# Mutating a minibinder against a TIGR01777 family protein

A phenylalanine is the lone aromatic residue at this site on a TIGR01777 family protein from Flavobacteriales. It sits on a helix, near a strand at the start of the chain. All structures and outcomes here came from prediction rather than measurement, so any effect on binding is only a plausible guess.

Target sequence: MRKIALRTSIVLGNNGGAFPKLKAITKLGLGGKQGRGNQNISWIHIEDFCKTIEFIINDENISGPINITAPNPLHNEDFMKKLRQQMKIPFGLNAPVWQLEIASIFLKTETELLIKSRNVYPEKLLQYGFEFKYPIIESTFKDLA

Starting binder, 76 residues: ELQVELYIKAFERAFSRLGGDDIENIKMSIKKDKNGNIIVTLIAKFRKKNKKQEIELVIYADDDDDDEIVLPIKKN

This is the structural model for those sequences.
Amino acid sequence: MRKIALRTSIVLGNNGGAFPKLKAITKLGLGGKQGRGNQNISWIHIEDFCKTIEFIINDENISGPINITAPNPLHNEDFMKKLRQQMKIPFGLNAPVWQLEIASIFLKTETELLIKSRNVYPEKLLQYGFEFKYPIIESTFKDLA
Amino acid sequence: ELQVELYIKAFERAFSRLGGDDIENIKMSIKKDKNGNIIVTLIAKFRKKNKKQEIELVIYADDDDDDEIVLPIKKN
Repeated sequence: MRKIALRTSIVLGNNGGAFPKLKAITKLGLGGKQGRGNQNISWIHIEDFCKTIEFIINDENISGPINITAPNPLHNEDFMKKLRQQMKIPFGLNAPVWQLEIASIFLKTETELLIKSRNVYPEKLLQYGFEFKYPIIESTFKDLA
Repeated sequence: ELQVELYIKAFERAFSRLGGDDIENIKMSIKKDKNGNIIVTLIAKFRKKNKKQEIELVIYADDDDDDEIVLPIKKN
């Protein structure tokens, strides 16, 4: 039996997870930095997530732990700025105190994932020759936002 | 928890794509253990190699804060 441990990042997609909520907040003009804004966000486009699963299954030499993440993590402030830019929202309120209070009451579990800093690199995927369709956040937002 | 549903949909989508020229049969089970880990078990027959392969994919629940952050650039 071949055993693989998938070390996942935040999967960005429109059919679940955190991304639809991030878009909603940004659309309302509340898409400023979250918390301090300097925490690293490790992410992957849902299409690339599916492709990595297919890739791993088809390559019998892959086993053990593997990081399922795009190769370009970025700070929360930059993540939110690029999201605002793609959605053509000209401002994002940088009022993290009241925004964090609302998020903690409403979205206790999901905002904690965004507050934690994760700077993860997909070294093993790249060594096996995986090719990302969406390796950078700008192209991901262009597709999803 | 919302990510769990997204993971399940992603596995289902990936498996629907795998039925190509290289794989004749695929059987899959997805379950969540008592710790919240997602365990996917696959049995796949690869047409060219004429053998069955059992594959276990595990997504571990929320123990990753203790892991060291992998550096994006190795020293030369």

In the starting model, the binder's first helix lay against target Phe49, Cys50, Ile53 and Ile57. Its third strand paired with the target strand through backbone hydrogen bonds to Arg2, Ile4 and Leu6. Each trial mutated the parent, meaning the best design so far, and was compared with it. Residues belong to the binder unless marked as the target's.

## Trial 1: Ile59 to Gln

Replacing Ile59 with Gln was disfavored by the calculation. The isoleucine, on the third strand, had packed against target Leu6 and Thr8, and the variant could not be placed reliably. A polar amide probably suited that largely nonpolar surface poorly. The parent was kept.

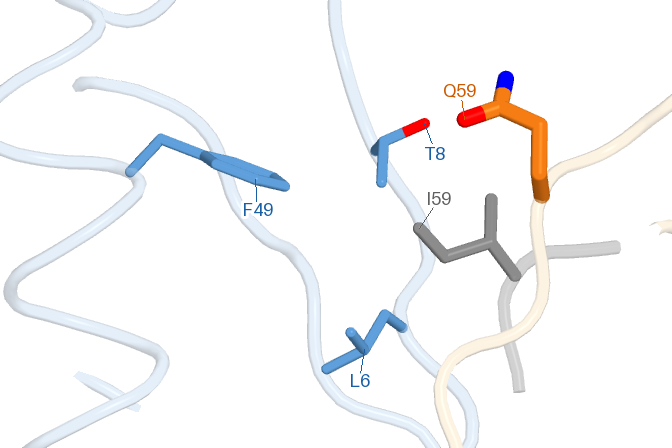
Ile59 to Gln on the parent's pose near target Leu6, Thr8 and Phe49, with the old side chain gray, the new one orange and target residues blue. Each close-up shows one of several predicted models, with close polar atoms joined by dashes; the discussion ignores those that don't recur across predictions.

## Trial 2: Lys49 to Met, Glu54 to Gln, Glu56 to Ala, Leu57 to Asp

The calculation strongly disfavored these four mutations, and they were dropped. Lys49 had formed a salt bridge with target Glu60, Glu54 and Glu56 had paired with the target strand, and Leu57 had touched target Ile4. No dependable pose emerged. Putting aspartate's charge against an isoleucine may have been costly, though it was not tested alone.

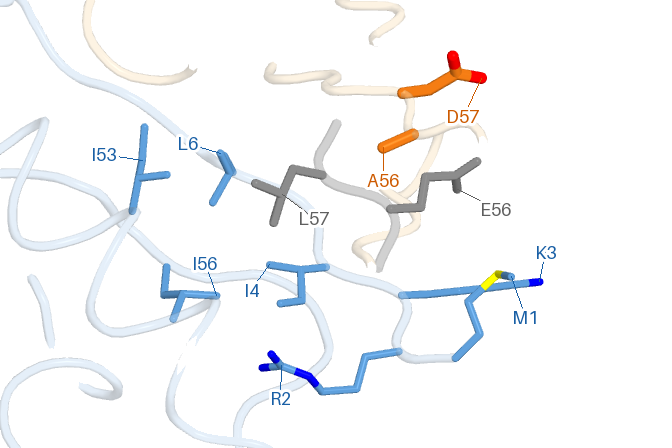
Glu56 to Ala and Leu57 to Asp, near target Met1, Arg2, Lys3 and Ile4.

## Trial 3: Phe11 to Tyr

Tyr in place of Phe11 made no clear difference to the calculation. This helix residue still met target Ile53 but lost target Leu6, while neighboring contacts rearranged. The extra hydroxyl seemed tolerable here, and the parent stood.

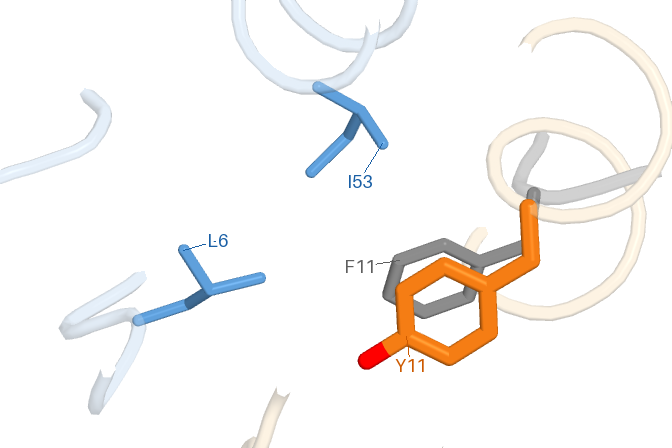
Phe11 to Tyr, with target Leu6 and Ile53.

## Trial 4: Val58 to Gly

Val58 to Gly was disfavored and not retained. Its backbone hydrogen bonds to target Ile4 and Leu6 survived, and Tyr60 added more, but packing on target Cys50, Ile57 and Glu60 thinned elsewhere. Valine prefers strands whereas glycine is flexible, so the binder's sheet may have loosened.

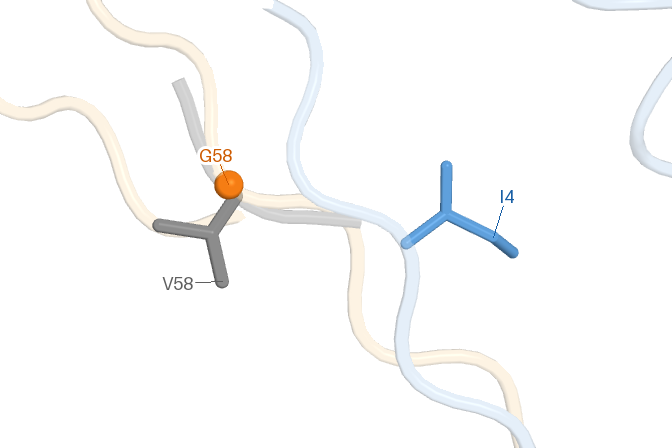
Val58 to Gly, beside target Ile4.

## Trial 5: Glu54 to Val, Ile69 to Asn

The calculation was indifferent to this pair, so the parent stayed. Val54 kept the glutamate's packing on target Met1 and its backbone bond to target Arg2, an interaction that needs no particular side chain. Ile69, on the fourth strand, had only grazed target Asn119, and Asn69 made no lasting contact.

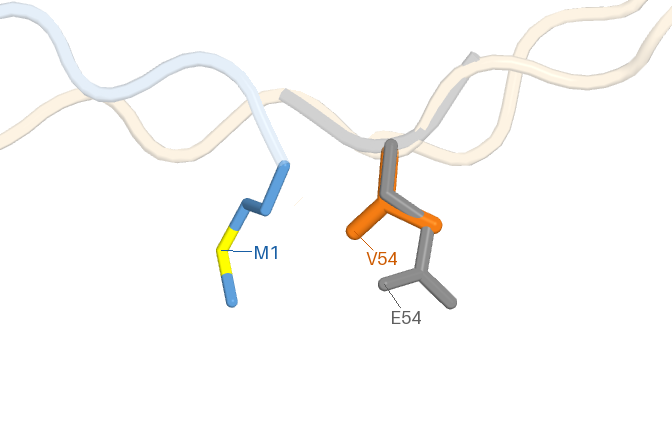
Glu54 to Val, beside target Met1.

## Trial 6: Gln3 to Ala, Arg13 to Phe, Glu56 to His, Pro72 to Ala

Together, these mutations were disfavored by the calculation and discarded. The binder shifted, and His56 lost the backbone pairing with target Arg2 and Ile4. Phe13 stayed on target Cys50 but could not replace arginine's salt bridge to target Glu47. Ala3 lost its faint contacts, while Ala72 reached target Met1. Disturbed strand pairing was a plausible cause, but no mutation was isolated.

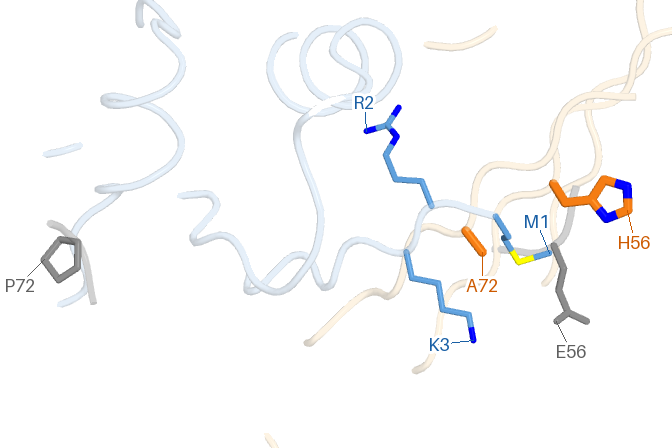
Glu56 to His and Pro72 to Ala near target Met1, Arg2 and Lys3, with the parent laid onto the new pose.

## Trial 7: Glu54 to Arg, Ile55 to Phe

The calculation preferred the parent to this double mutant. Both strand positions kept their partners, Arg54 with target Met1 and Arg2, and Phe55 with target Arg2 and Ile57. Nearby, Gln53 lost its hydrogen bond to target Arg2, and Lys49 its packing on target Glu60. The ring's bulk or the reversed charge may have disturbed this corner.

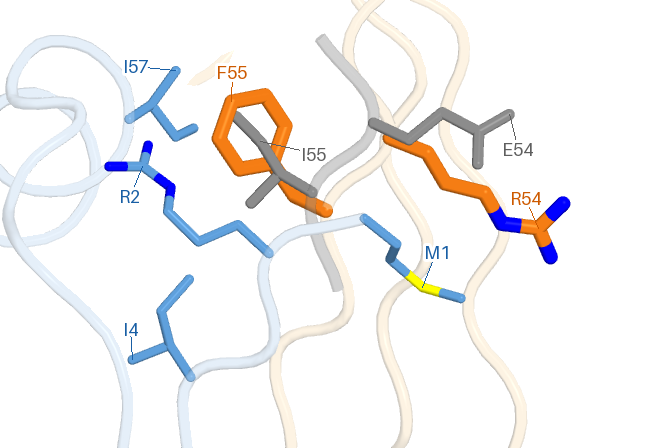
Glu54 to Arg and Ile55 to Phe, with target Met1, Arg2, Ile4 and Ile57.

## Trial 8: Leu2 to Ser

Leu2 to Ser was favored by the calculation and became the parent. At the start of the helix, leucine had packed on target Gly17 and Lys21; serine only brushed the glycine. Glu1 gained a backbone hydrogen bond to target Gly17, while Lys9 lost its bond to target Asn15. A small polar residue perhaps let the helix tip settle against the target loop.

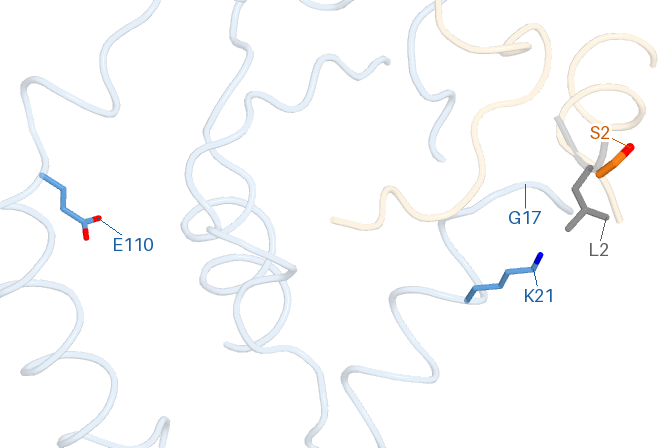
Leu2 to Ser, with target Gly17, Lys21 and Glu110.

## Trial 9: Lys48 to Met, Ile59 to Gln

This combination was disfavored, leaving the parent in place. In a shifted pose, Met48 reached target Ile57 from the second strand, where lysine had made no stable contact. Gln59, however, left target Leu6 and Thr8, and Tyr7 lost its hydrogen bond to that threonine. Given trial 1, glutamine was the likelier liability.

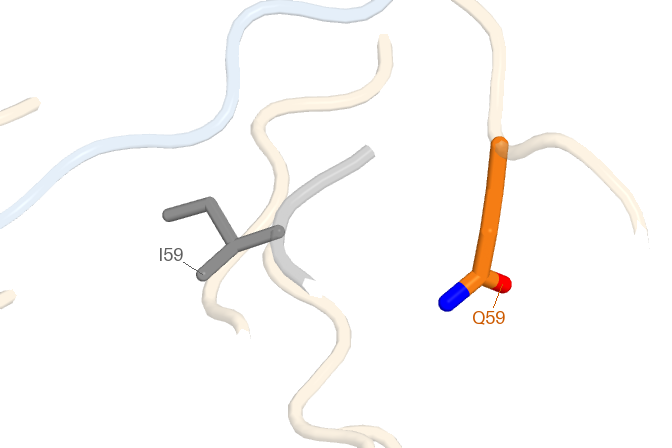
Ile59 to Gln, with the parent laid onto the new pose and no target residue near enough to draw.

## Trial 10: Phe15 to Ile, Glu56 to Arg, Leu57 to Ile, Ile73 to Val

The calculation rated this set level with the parent, which was kept. Although the pose moved, Arg56 preserved the strand pairing despite its opposite charge. The binder's new Ile57 packed on target Ile4 and Leu6, whereas Ile15 had less contact with target Ile57 than the larger phenylalanine. Position 73 stayed off the interface. Gains and losses may have cancelled.

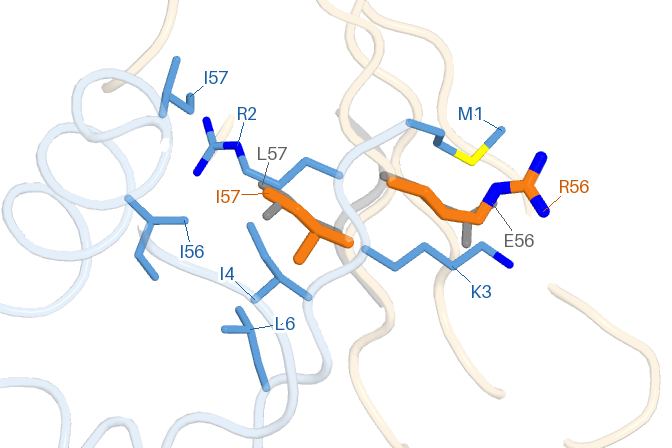
Glu56 to Arg and Leu57 to Ile, with target Met1, Arg2, Lys3, Ile4 and Leu6.

## Trial 11: Arg17 to His, Gln53 to Trp

These two mutations were disfavored and set aside. Arg17, on the helix, had formed salt bridges with target Glu47 and Glu54; the shorter, mostly neutral histidine hydrogen-bonded only to the latter. Trp53 traded a hydrogen bond to target Arg2 for packing on target Ile57, and the binder shifted. Either polar loss could have contributed.

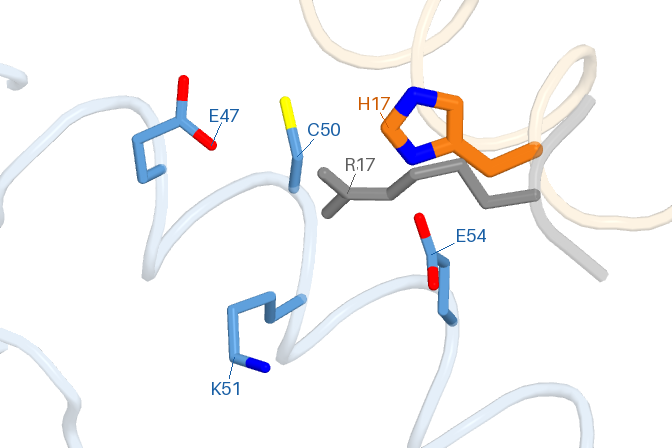
Arg17 to His, with target Glu47, Cys50, Lys51 and Glu54.

## Trial 12: Gln3 to Val, Ala14 to Glu, Arg17 to Ser, Ile59 to Phe

The calculation disfavored this group, and the parent remained. Ser17 lost the salt bridges, while Glu14 kept target Cys50 but lost target Ile53. Phe59 still packed on target Leu6 and Thr8, and Val3 only skimmed the target in the altered pose. Removing a positive charge and adding a negative one near the target's glutamates probably hurt, though the effects could not be separated.

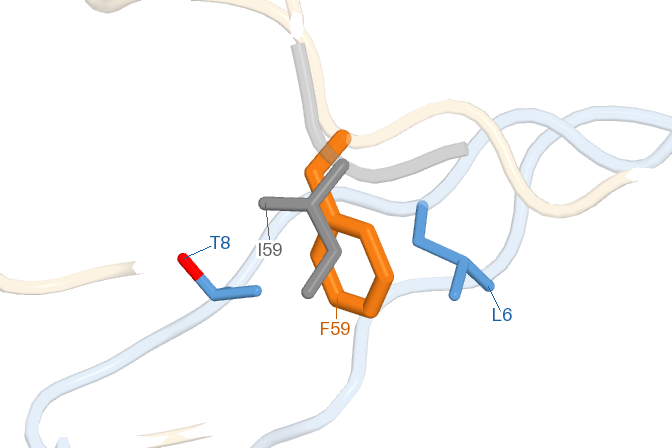
Ile59 to Phe, with target Leu6 and Thr8.

## Trial 13: Glu1 to Gln, Phe46 to Tyr

Neither favored nor disfavored, this pair was not carried forward. As the pose shifted, Gln1 left target Gly16 and Gly17, and Tyr46, on the second strand, lost phenylalanine's contact with target Ile57. Gln53 gained a hydrogen bond to that isoleucine's backbone, but Lys49 lost target Glu60. The contacts did not explain the tie.

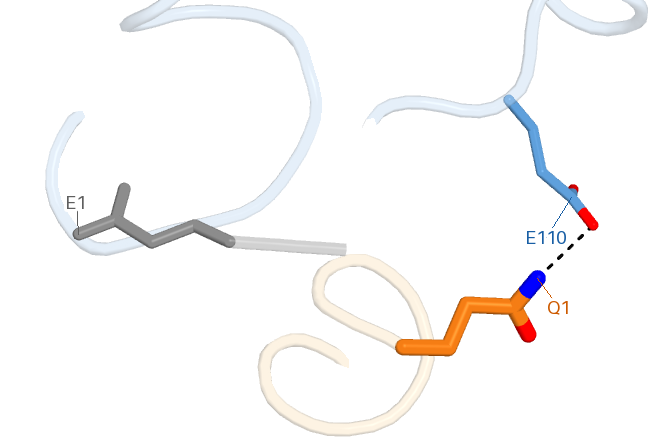
Glu1 to Gln near target Glu110, with the parent laid onto the new pose.

## Trial 14: Phe11 to Tyr, Leu71 to Phe

This pair was heavily disfavored by the calculation and dropped. Phe11 had packed on target Leu6 and Ile53, Leu71 had no regular target partner, and the variant's placement was uncertain. Tyr11 alone had been neutral on the earlier parent, so Phe71 or the combination may have strained the binder's own packing.

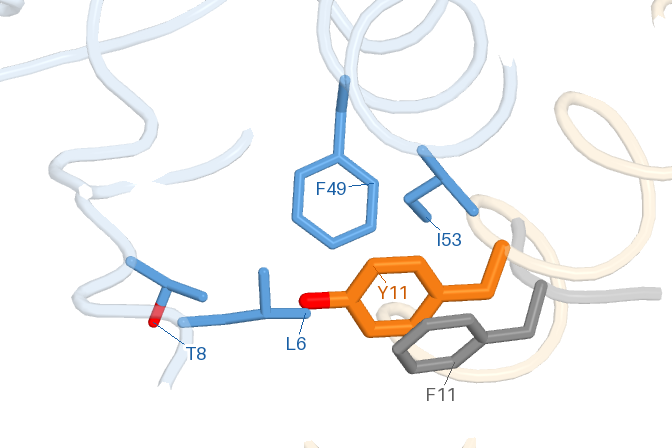
Phe11 to Tyr on the parent's pose, with target Leu6, Thr8, Phe49 and Ile53.

## Trial 15: Phe46 to Tyr, Lys48 to Met

The calculation favored these mutations together, giving a new parent. In an adjusted pose, Tyr46 kept the packing on target Ile57 and added hydrogen bonds to that residue's backbone and to target Arg2, as a hydroxyl permits. Met48 lay against target Asn58 and Glu60, which lysine had not engaged. Each had appeared earlier in another pair without a gain, so the benefit seemed to depend on context.

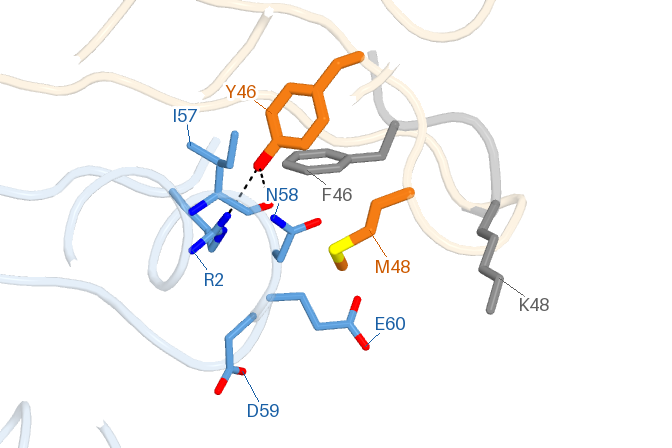
Phe46 to Tyr and Lys48 to Met near target Arg2, Ile57, Asn58 and Glu60, with the parent laid onto the new pose.

## Trial 16: Ile69 to Tyr

Ile69 to Tyr left the calculation's verdict essentially unchanged and was not kept. Neither side chain held a target contact, consistent with a position outside the interface. Elsewhere, Asp63 met target Lys116 and Met48 left target Glu60.

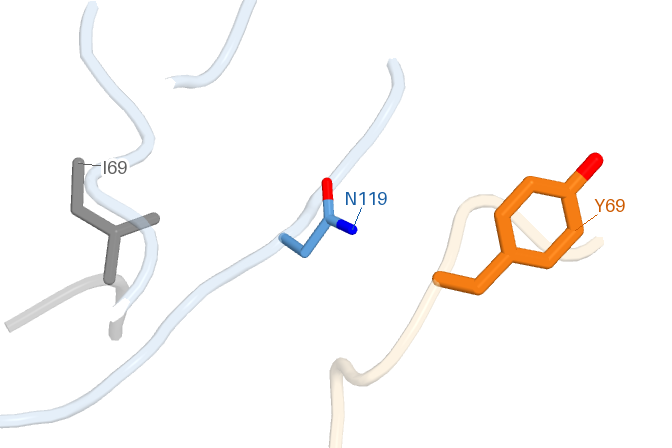
Ile69 to Tyr near target Asn119, with the parent laid onto the new pose.

## Trial 17: Glu1 to Asp, Ala10 to Gly, Arg13 to Tyr, Lys51 to Asn

All four were adopted, the set being favored by the calculation. Tyr13 exchanged arginine's salt bridges with target Glu47 and Glu54 for packing across target Cys50, Lys51 and Glu54. Gly10 only grazed target Phe49 and Cys50, where alanine had packed. Asp1 lost the bond to target Gly17, and Asn51 the salt bridge to target Glu60. The binder shifted, bringing Gln3 and Tyr7 onto target Val11. The helix may have seated better, but no single mutation could be credited.

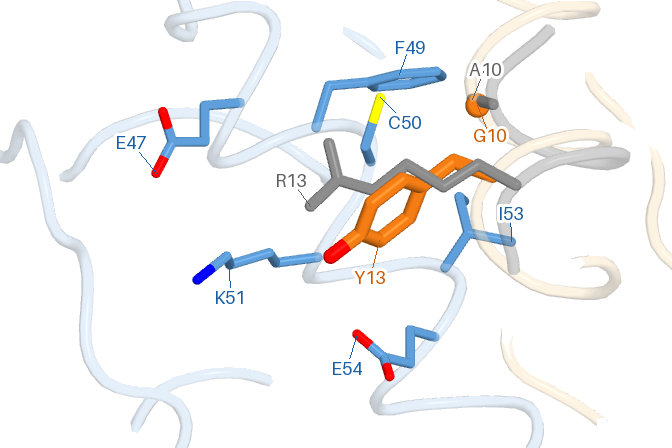
Arg13 to Tyr and Ala10 to Gly, with target Glu47, Phe49, Cys50, Lys51, Ile53 and Glu54.

## Trial 18: Glu5 to Asn, Met48 to Asn, Glu54 to Tyr, Glu56 to Tyr

The calculation disfavored these mutations by a wide margin, and the parent was retained. The pose changed: Asn48 left target Asn58 and Glu60, Tyr54 lost its backbone bond to target Arg2, and Tyr56 kept that partner but lost target Ile4. Tyr46 also lost its contacts, while Asn5 gave up only a glancing one. Partial unzipping of the paired strands probably contributed.

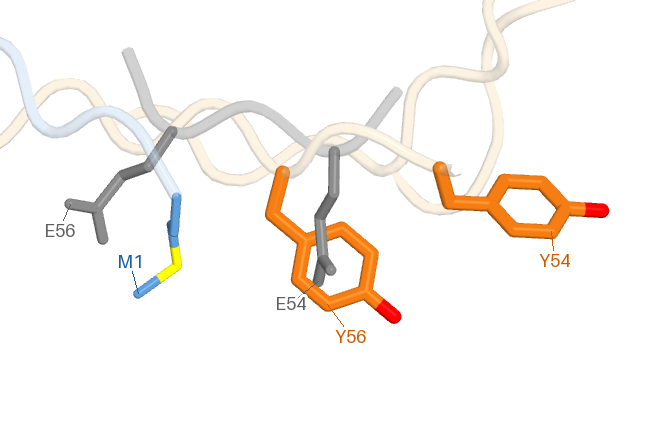
Glu54 to Tyr and Glu56 to Tyr near target Met1, with the parent laid onto the new pose.

## The final design

The best design came from trial 17 and carried Asp1, Ser2, Gly10, Tyr13, Tyr46, Met48 and Asn51. The calculation strongly favored it over the start and modelled its interface with confidence.

Final sequence: DSQVELYIKGFEYAFSRLGGDDIENIKMSIKKDKNGNIIVTLIAKYRMKNNKQEIELVIYADDDDDDEIVLPIKKN

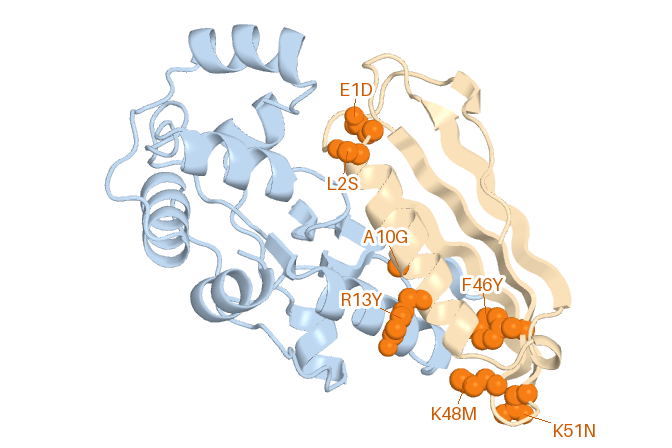
The final complex, with the target pale blue, the binder pale orange and side chains that differ from the start as orange spheres.

## What the target wants from a binder

The predictions favored a strand whose positions 54, 56 and 58 paired with the backbone of target Arg2, Ile4 and Leu6. Some substitutions were tolerated at 54 and 56, but the best design kept valine at 58 and aliphatic side chains at 55, 57 and 59.

On the helix, the favored design covered the target's nonpolar face, from Val11 and Phe49 to Ile53 and Ile57, with Leu6, Tyr7, Phe11 and Phe15. It had small residues at 2, 10 and 14, tyrosine at 13, and Arg17 paired with target Glu54. On the second strand, Tyr46 and Met48 were favored together, around the end of the target helix.

The predictions argued against glutamine at 59 and glycine at 58. Less certainly, because these came in groups, they argued against aspartate at 57, glutamate at 14, losing Arg17, and aromatic residues at 54 to 56.